Scientist: Which surface of the target, a plasmid recombination protein from Hymenobacter, does this minibinder cover?

Target: MAYAIIKWGRIQTVVQAASATAHNYRQYEVSNADQEAPHPNIEFVNVAERDYWEVASERITEAGITPRRKDAVRCVEAFITASPEFFKCDPNGWTADYSQSNWLKDTRIFLTEKFGEKNLIAFQLHQDEKTPHIHAVIVPITPNGQLSARGLFNPATMRGYQREYAEKMKDHL

Starting binder: MKLIVEADDEEVEREIKRVVSKYESELSSLFEAVKSEEDFVQVGIVYENPKVFIFLEGGRGEKSEELFERLVELLEEALRR

In silico complex, binder last:
């Protein structure tokens, strides 16, 4: 069966943010990563590979928001991939380089249209695992200027996101 | 359990919902396992022939991965028939 998936994870603590940052930028050995993979991991937004808590906090401050609770969600990570049959292989059996793919470009457009360009603080292609996948980090600022993951991820908005993502990706995946 | 199904084919939507109902007890247990690690869990499934789009809010933990893998298996059952 051919599928595409977005998994969403909330980041509510400094430790969670540091862990996600260290994992995503390979600051330590990652057991499921293939060091011999022919195509690099690429960050397109957080090019300095800064800690997600710092970057998210700067965006929140820039937006004029003071979080009222210590455990307010600072950012949300999206893990975006598809089943292996969506990804082309070269003649040697390696997955092709997806760094210039329309899948990657249209995924970025989808996220920026839904969540705001300034709120997408990291957008990273991983090509060192079984299938290409995207790690995107989003500061959950609602259209009315509130820091709220629940304001962006609820039954009504999720139905819209599902429909729109499927429509945008039907020709790529 | 917060699981939403949409399909561009009524027969496919019905079959996916039938399979989800068949395994509802098991799926509910998996949802509760993910929820014990997260504040919130929600799944959306969109069928756009011949592709399935899966949206999972519920973190990046081991239980979330178990739920995802099981959803793929159930969808494979639903779409084979």

Colleague: Mainly an exposed strand near the target's N-terminus and the helix beside it. The binder's third strand pairs with that strand, while its second helix covers the chain's tip. All structures and outcomes here come from computation, not measurement.

Scientist: The starting binder is our template. Its G58 makes a backbone hydrogen bond with target W8, and E76 touches target M1. Are G58S and E76L likely to reinforce the interaction?

Colleague: No, they likely undermine it severely. No reliable pose emerges. The loop may need glycine's flexibility, though either mutation could be responsible.

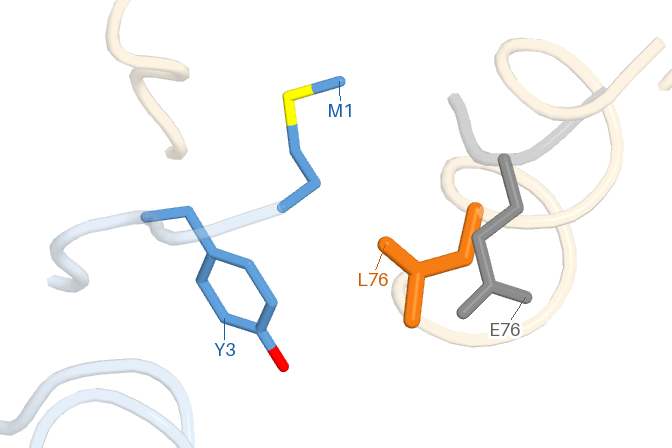
E76L near target M1 and Y3, with the old side chain gray, the new one orange and target residues blue. Each close-up shows one of several predicted models, with close polar atoms joined by dashes; the text follows the consensus of the predictions, so the two can differ.

Scientist: Consider K51R with R60S. The lysine contacts target F86 and hydrogen-bonds to the K170 and L173 backbone; the arginine touches target G9 and pairs with E77. Does binding rise, fall or hold?

Colleague: It is predicted to hold, in a different pose. Binder R51 forms a salt bridge with target E167, perhaps compensating for S60 having no consistent partner. The template stays.

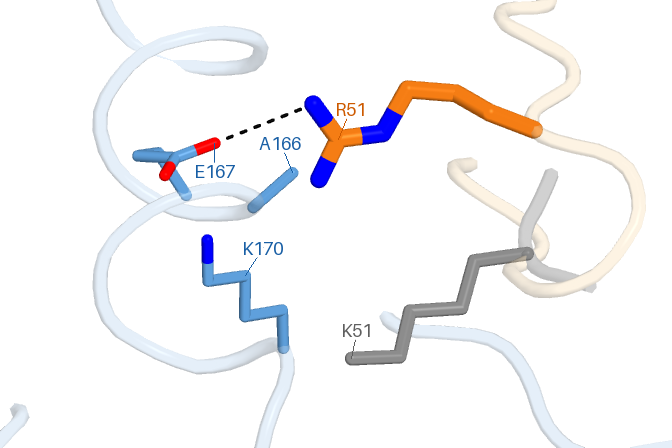
K51R with target A166, E167 and K170, the old binder overlaid on the new pose.

Scientist: Binder E6 pairs with target R163, and V52 lies against M1 and Y3 while bonding to the target strand. Is it true that E6W with V52M binds more poorly?

Colleague: Yes, in the prediction, and the placement is uncertain. Tryptophan cannot keep the salt bridge, and methionine favors strands less than valine; either might matter.

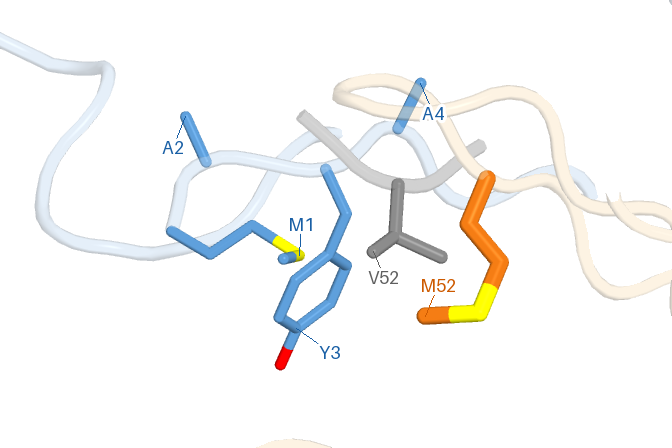
V52M beside target M1, A2, Y3 and A4.

Scientist: Binder L56 bonds to the backbone of target I6 and W8, while E57 touches W8 and F153 and pairs with R10. How does L56V with E57K compare?

Colleague: It is expected to bind more weakly, with no dependable pose. Lysine may be repelled by target R10, although the valine's effect cannot be separated.

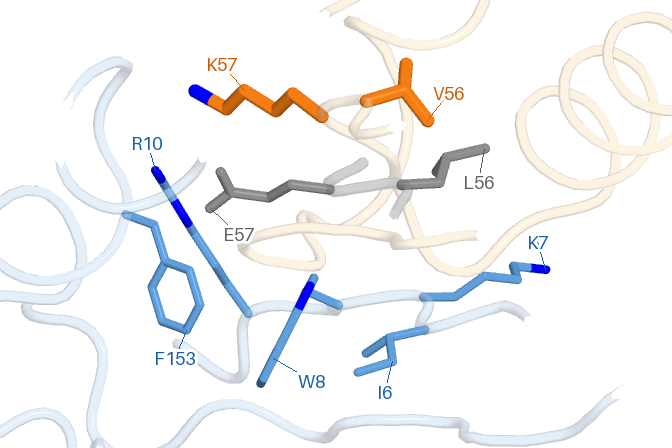
L56V and E57K overlaid on the earlier pose, near target I6, W8, R10 and F153.

Scientist: Binder F55 nestles among target I6, M158, Y161, Q162 and Y165, and L79 touches M1. After F55P and L79F, does binding go down?

Colleague: Yes, predicted binding falls sharply, and no clear complex forms. Proline lacks both the aromatic ring and a backbone NH, so it probably empties the pocket and distorts the strand.

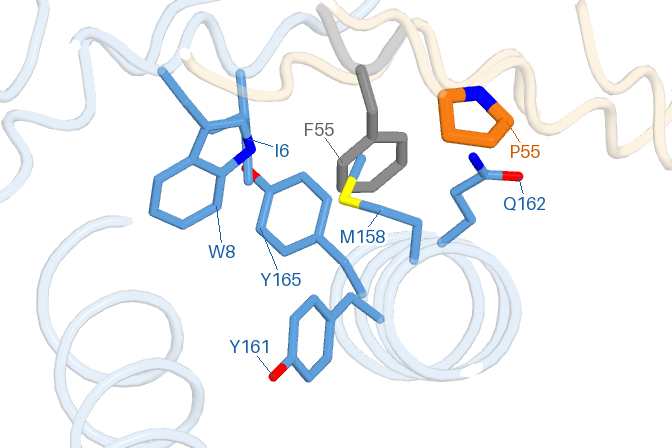
F55P overlaid on the earlier pose, among target I6, M158, Y161, Q162 and Y165.

Scientist: Would F53I and E76F reinforce the interaction? The original phenylalanine sits against target A4, Y165, A166 and M169, and the glutamate against M1.

Colleague: No, they likely undermine it, leaving the pose unresolved. Isoleucine may fill the space between the target's strand and helix less well than a flat ring.

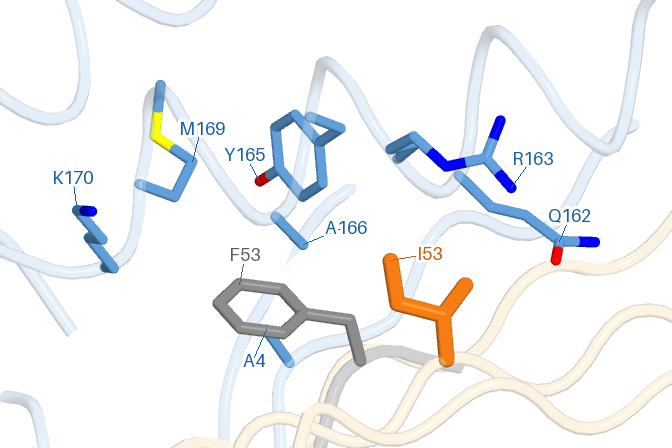
F53I overlaid on the earlier pose, near target A4, Y165, A166 and M169.

Scientist: Take F55L, in the pocket by target I6 and Y165, with L75Y, where leucine touches target M1. What happens to binding?

Colleague: The modelled binding drops, without a trustworthy pose. Leucine may underfill the pocket, or tyrosine may crowd the binder's helix.

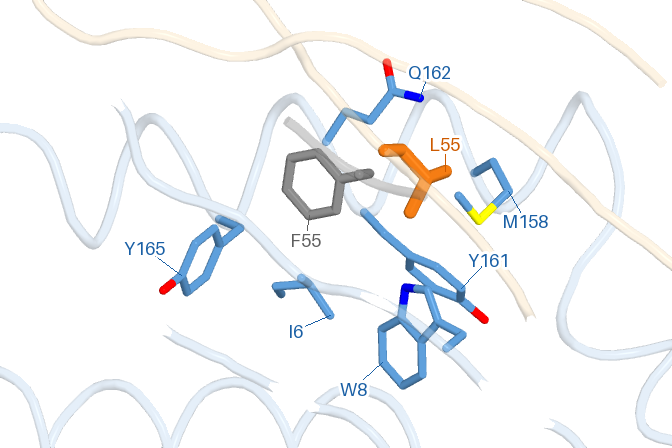
F55L overlaid on the earlier pose, among target I6, M158, Y161 and Y165.

Scientist: Binder D39 only grazes target R10 and Q12, whereas F68 rests on Y3 and I5. Is D39E with F68H a poorer binder?

Colleague: Yes, far poorer by prediction, and it has no settled placement. D39E is conservative, so I suspect polar histidine on that hydrophobic patch.

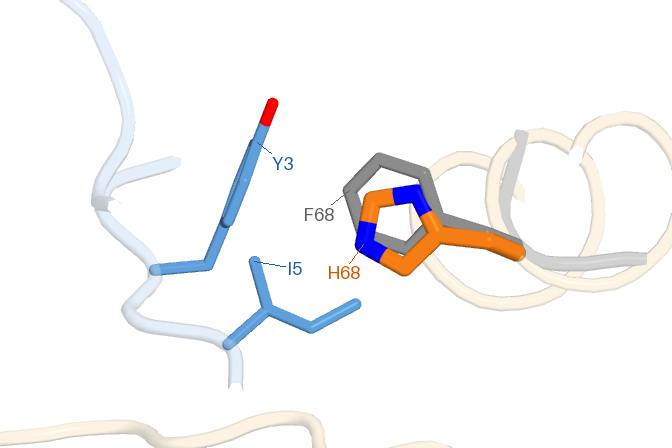
F68H overlaid on the earlier pose, beside target Y3 and I5.

Scientist: Describe D39G with K51E. The aspartate is peripheral, and the lysine bonds to the backbone of target K170 and L173.

Colleague: Binding is computed to be weaker, and the pose is doubtful. Glutamate cannot donate hydrogen bonds to the carbonyls ending that helix, which may explain it.

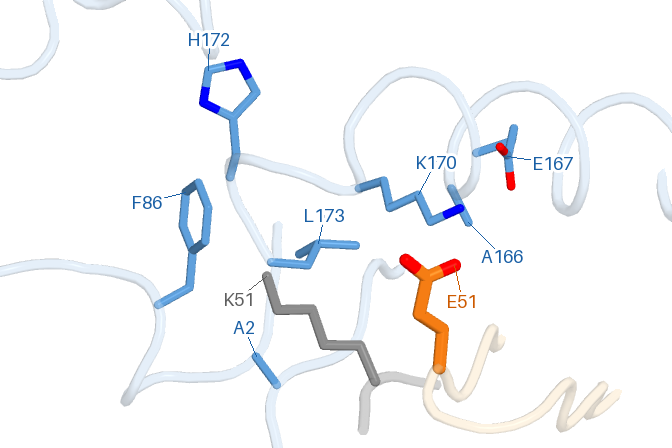
K51E near target F86, E167, K170 and L173.

Scientist: Binder P50 brushes target A2, and E57 has its contacts with W8, F153 and R10. Does binding go down after P50G and E57N?

Colleague: No, predicted binding rises greatly, and this design becomes the template. G50 has no lasting contact, and N57 merely skims target W8 and M158. Binder Q42 leaves target M158 and hydrogen-bonds to the P155 backbone, while binder V72 loses target M1. The binder may seat better, but these contacts hardly explain so large a gain, and neither mutation can be credited alone.

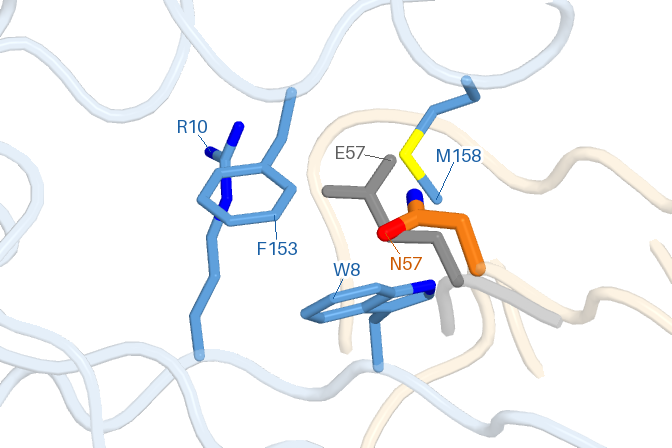
E57N near target W8, R10, F153 and M158.

Scientist: In this template, F40 touches target P155, and I54 lies on Y3 and I5 within the paired strands. Are F40Y and I54L likely to reinforce binding?

Colleague: No, they likely undermine it badly. Y40 moves to target R10, and L54 keeps its backbone bonds but loses the side-chain packing. Binder Q42 and N57 gain packing on target M158 and W8, respectively, apparently too little to compensate. Isoleucine's branching may matter here.

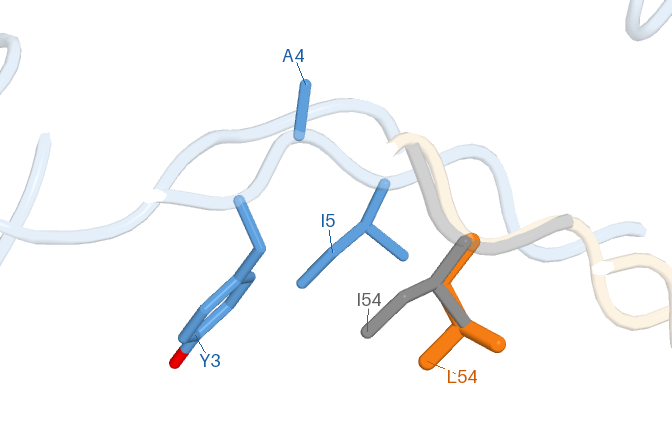
I54L beside target Y3, A4 and I5.

Scientist: Consider E48P and V72A. The glutamate sits near the like-charged target E167, and the valine touches target Y3. Which way does binding move?

Colleague: Steeply down, in the prediction. P48 meets target A166 and A72 still reaches Y3, but binder Q42 and G59 lose their hydrogen bonds to target P155 and W8. Binder E76 also approaches target E85, another acid. Proline may warp the second strand, outweighing any relief from repulsion.

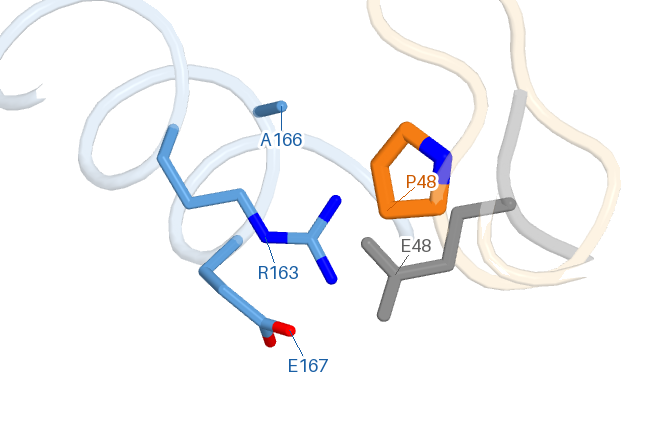
E48P near target R163, A166 and E167.

Scientist: Binder F53 now contacts target A4, A166, M169 and L173, and L75 contacts M1. Is it true that F53Y with L75Q binds more poorly?

Colleague: Yes, much more poorly as modelled, with no convincing pose. Both add polarity at hydrophobic contacts, which is probably costly.

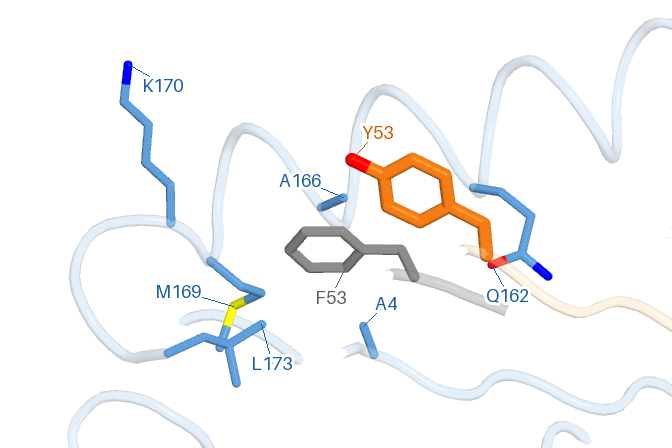
F53Y among target A4, A166, M169 and L173.

Scientist: How does K51R with E76P compare? The lysine still holds target K170 and L173, and the glutamate touches target M1.

Colleague: It is expected to bind far more weakly and lacks a reliable pose. K51R appeared in a neutral design earlier, so proline disrupting the binder's helix is the likelier cause.

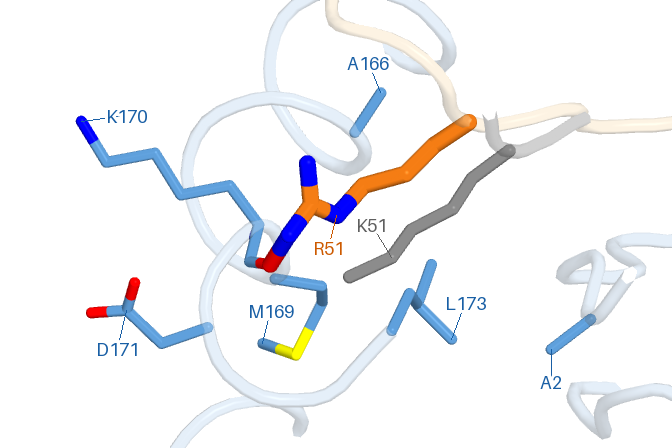
K51R near target M169, K170, D171 and L173.

Scientist: Binder E65 forms a salt bridge with target K7, and L75 covers target M1. After E65Y and L75K, does binding go down?

Colleague: Yes, the predicted drop is large, and the placement unclear. Removing a charge pair and putting charge against methionine could both contribute.

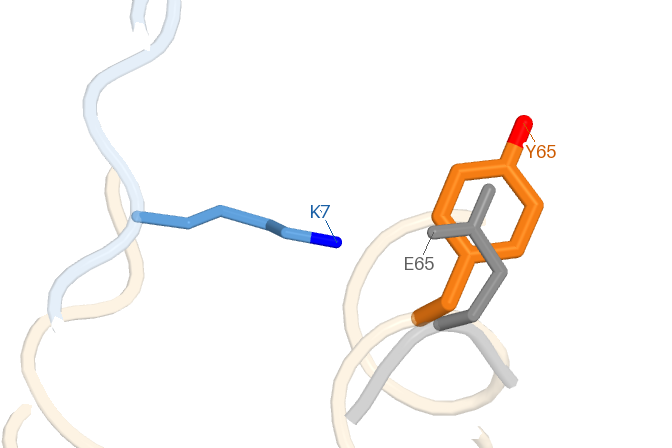
E65Y overlaid on the earlier pose, beside target K7.

Scientist: Binder F40 rests on target P155, while R60 touches G9 and I11 and pairs with E77. Would F40W and R60M reinforce the interaction?

Colleague: Yes, they likely reinforce it, so both are kept. W40 spreads over target F153, N154, P155 and M158, and M60 lies against K7, W8, E77, A78 and F79. Broader packing seems to outweigh the lost salt bridge, though each mutation's share is unknown.

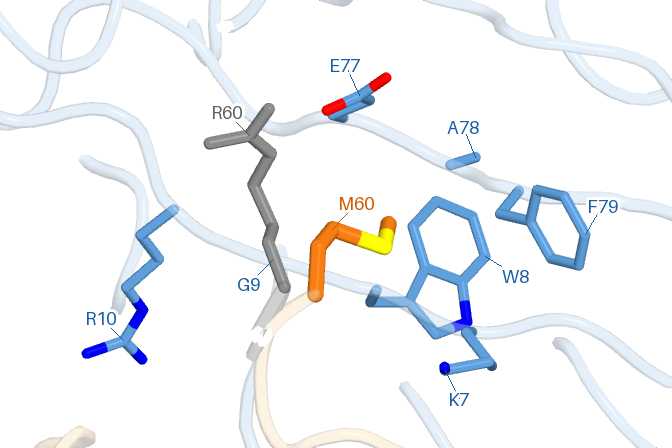
R60M among target K7, W8, E77, A78 and F79.

Scientist: Which design is best overall?

Colleague: That one, carrying F40W, P50G, E57N and R60M. It is predicted to bind far better than the starting binder, with a confidently modelled interface.

Final binder: MKLIVEADDEEVEREIKRVVSKYESELSSLFEAVKSEEDWVQVGIVYENGKVFIFLNGGMGEKSEELFERLVELLEEALRR

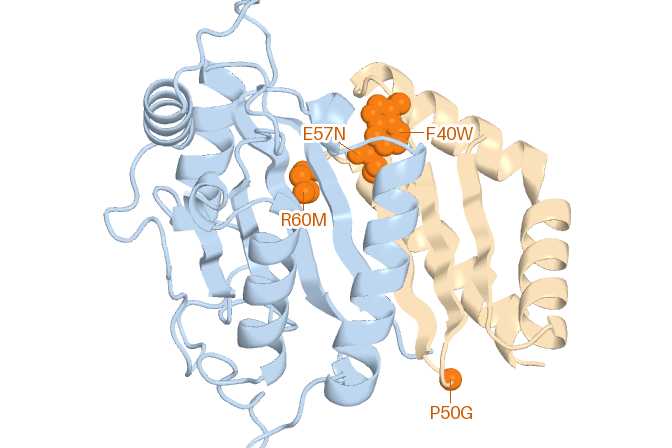
The whole final complex, with the target pale blue, the binder pale orange and the changed side chains as orange spheres.

Scientist: What does this target want from a binder?

Colleague: The predictions favor backbone pairing with target A4, I6 and W8, through binder V52, I54, L56, G58 and G59. They favor phenylalanines at binder 53 and 55 against the target helix, and hydrophobic I54, F68 and L75 over the target's N-terminal residues. At the rim, they favor tryptophan at binder 40 with methionine at 60, and glycine at 50 with neutral asparagine at 57. The best design also keeps binder K51 at the target helix's end, and acidic E6, D39 and E65 facing target arginines and lysine.

Since the mutations come in pairs, individual preferences remain inferences. The predictions argue against proline within the binder's strands or helix, smaller or more polar residues at hydrophobic contacts, and charge reversal at binder 51 or 57.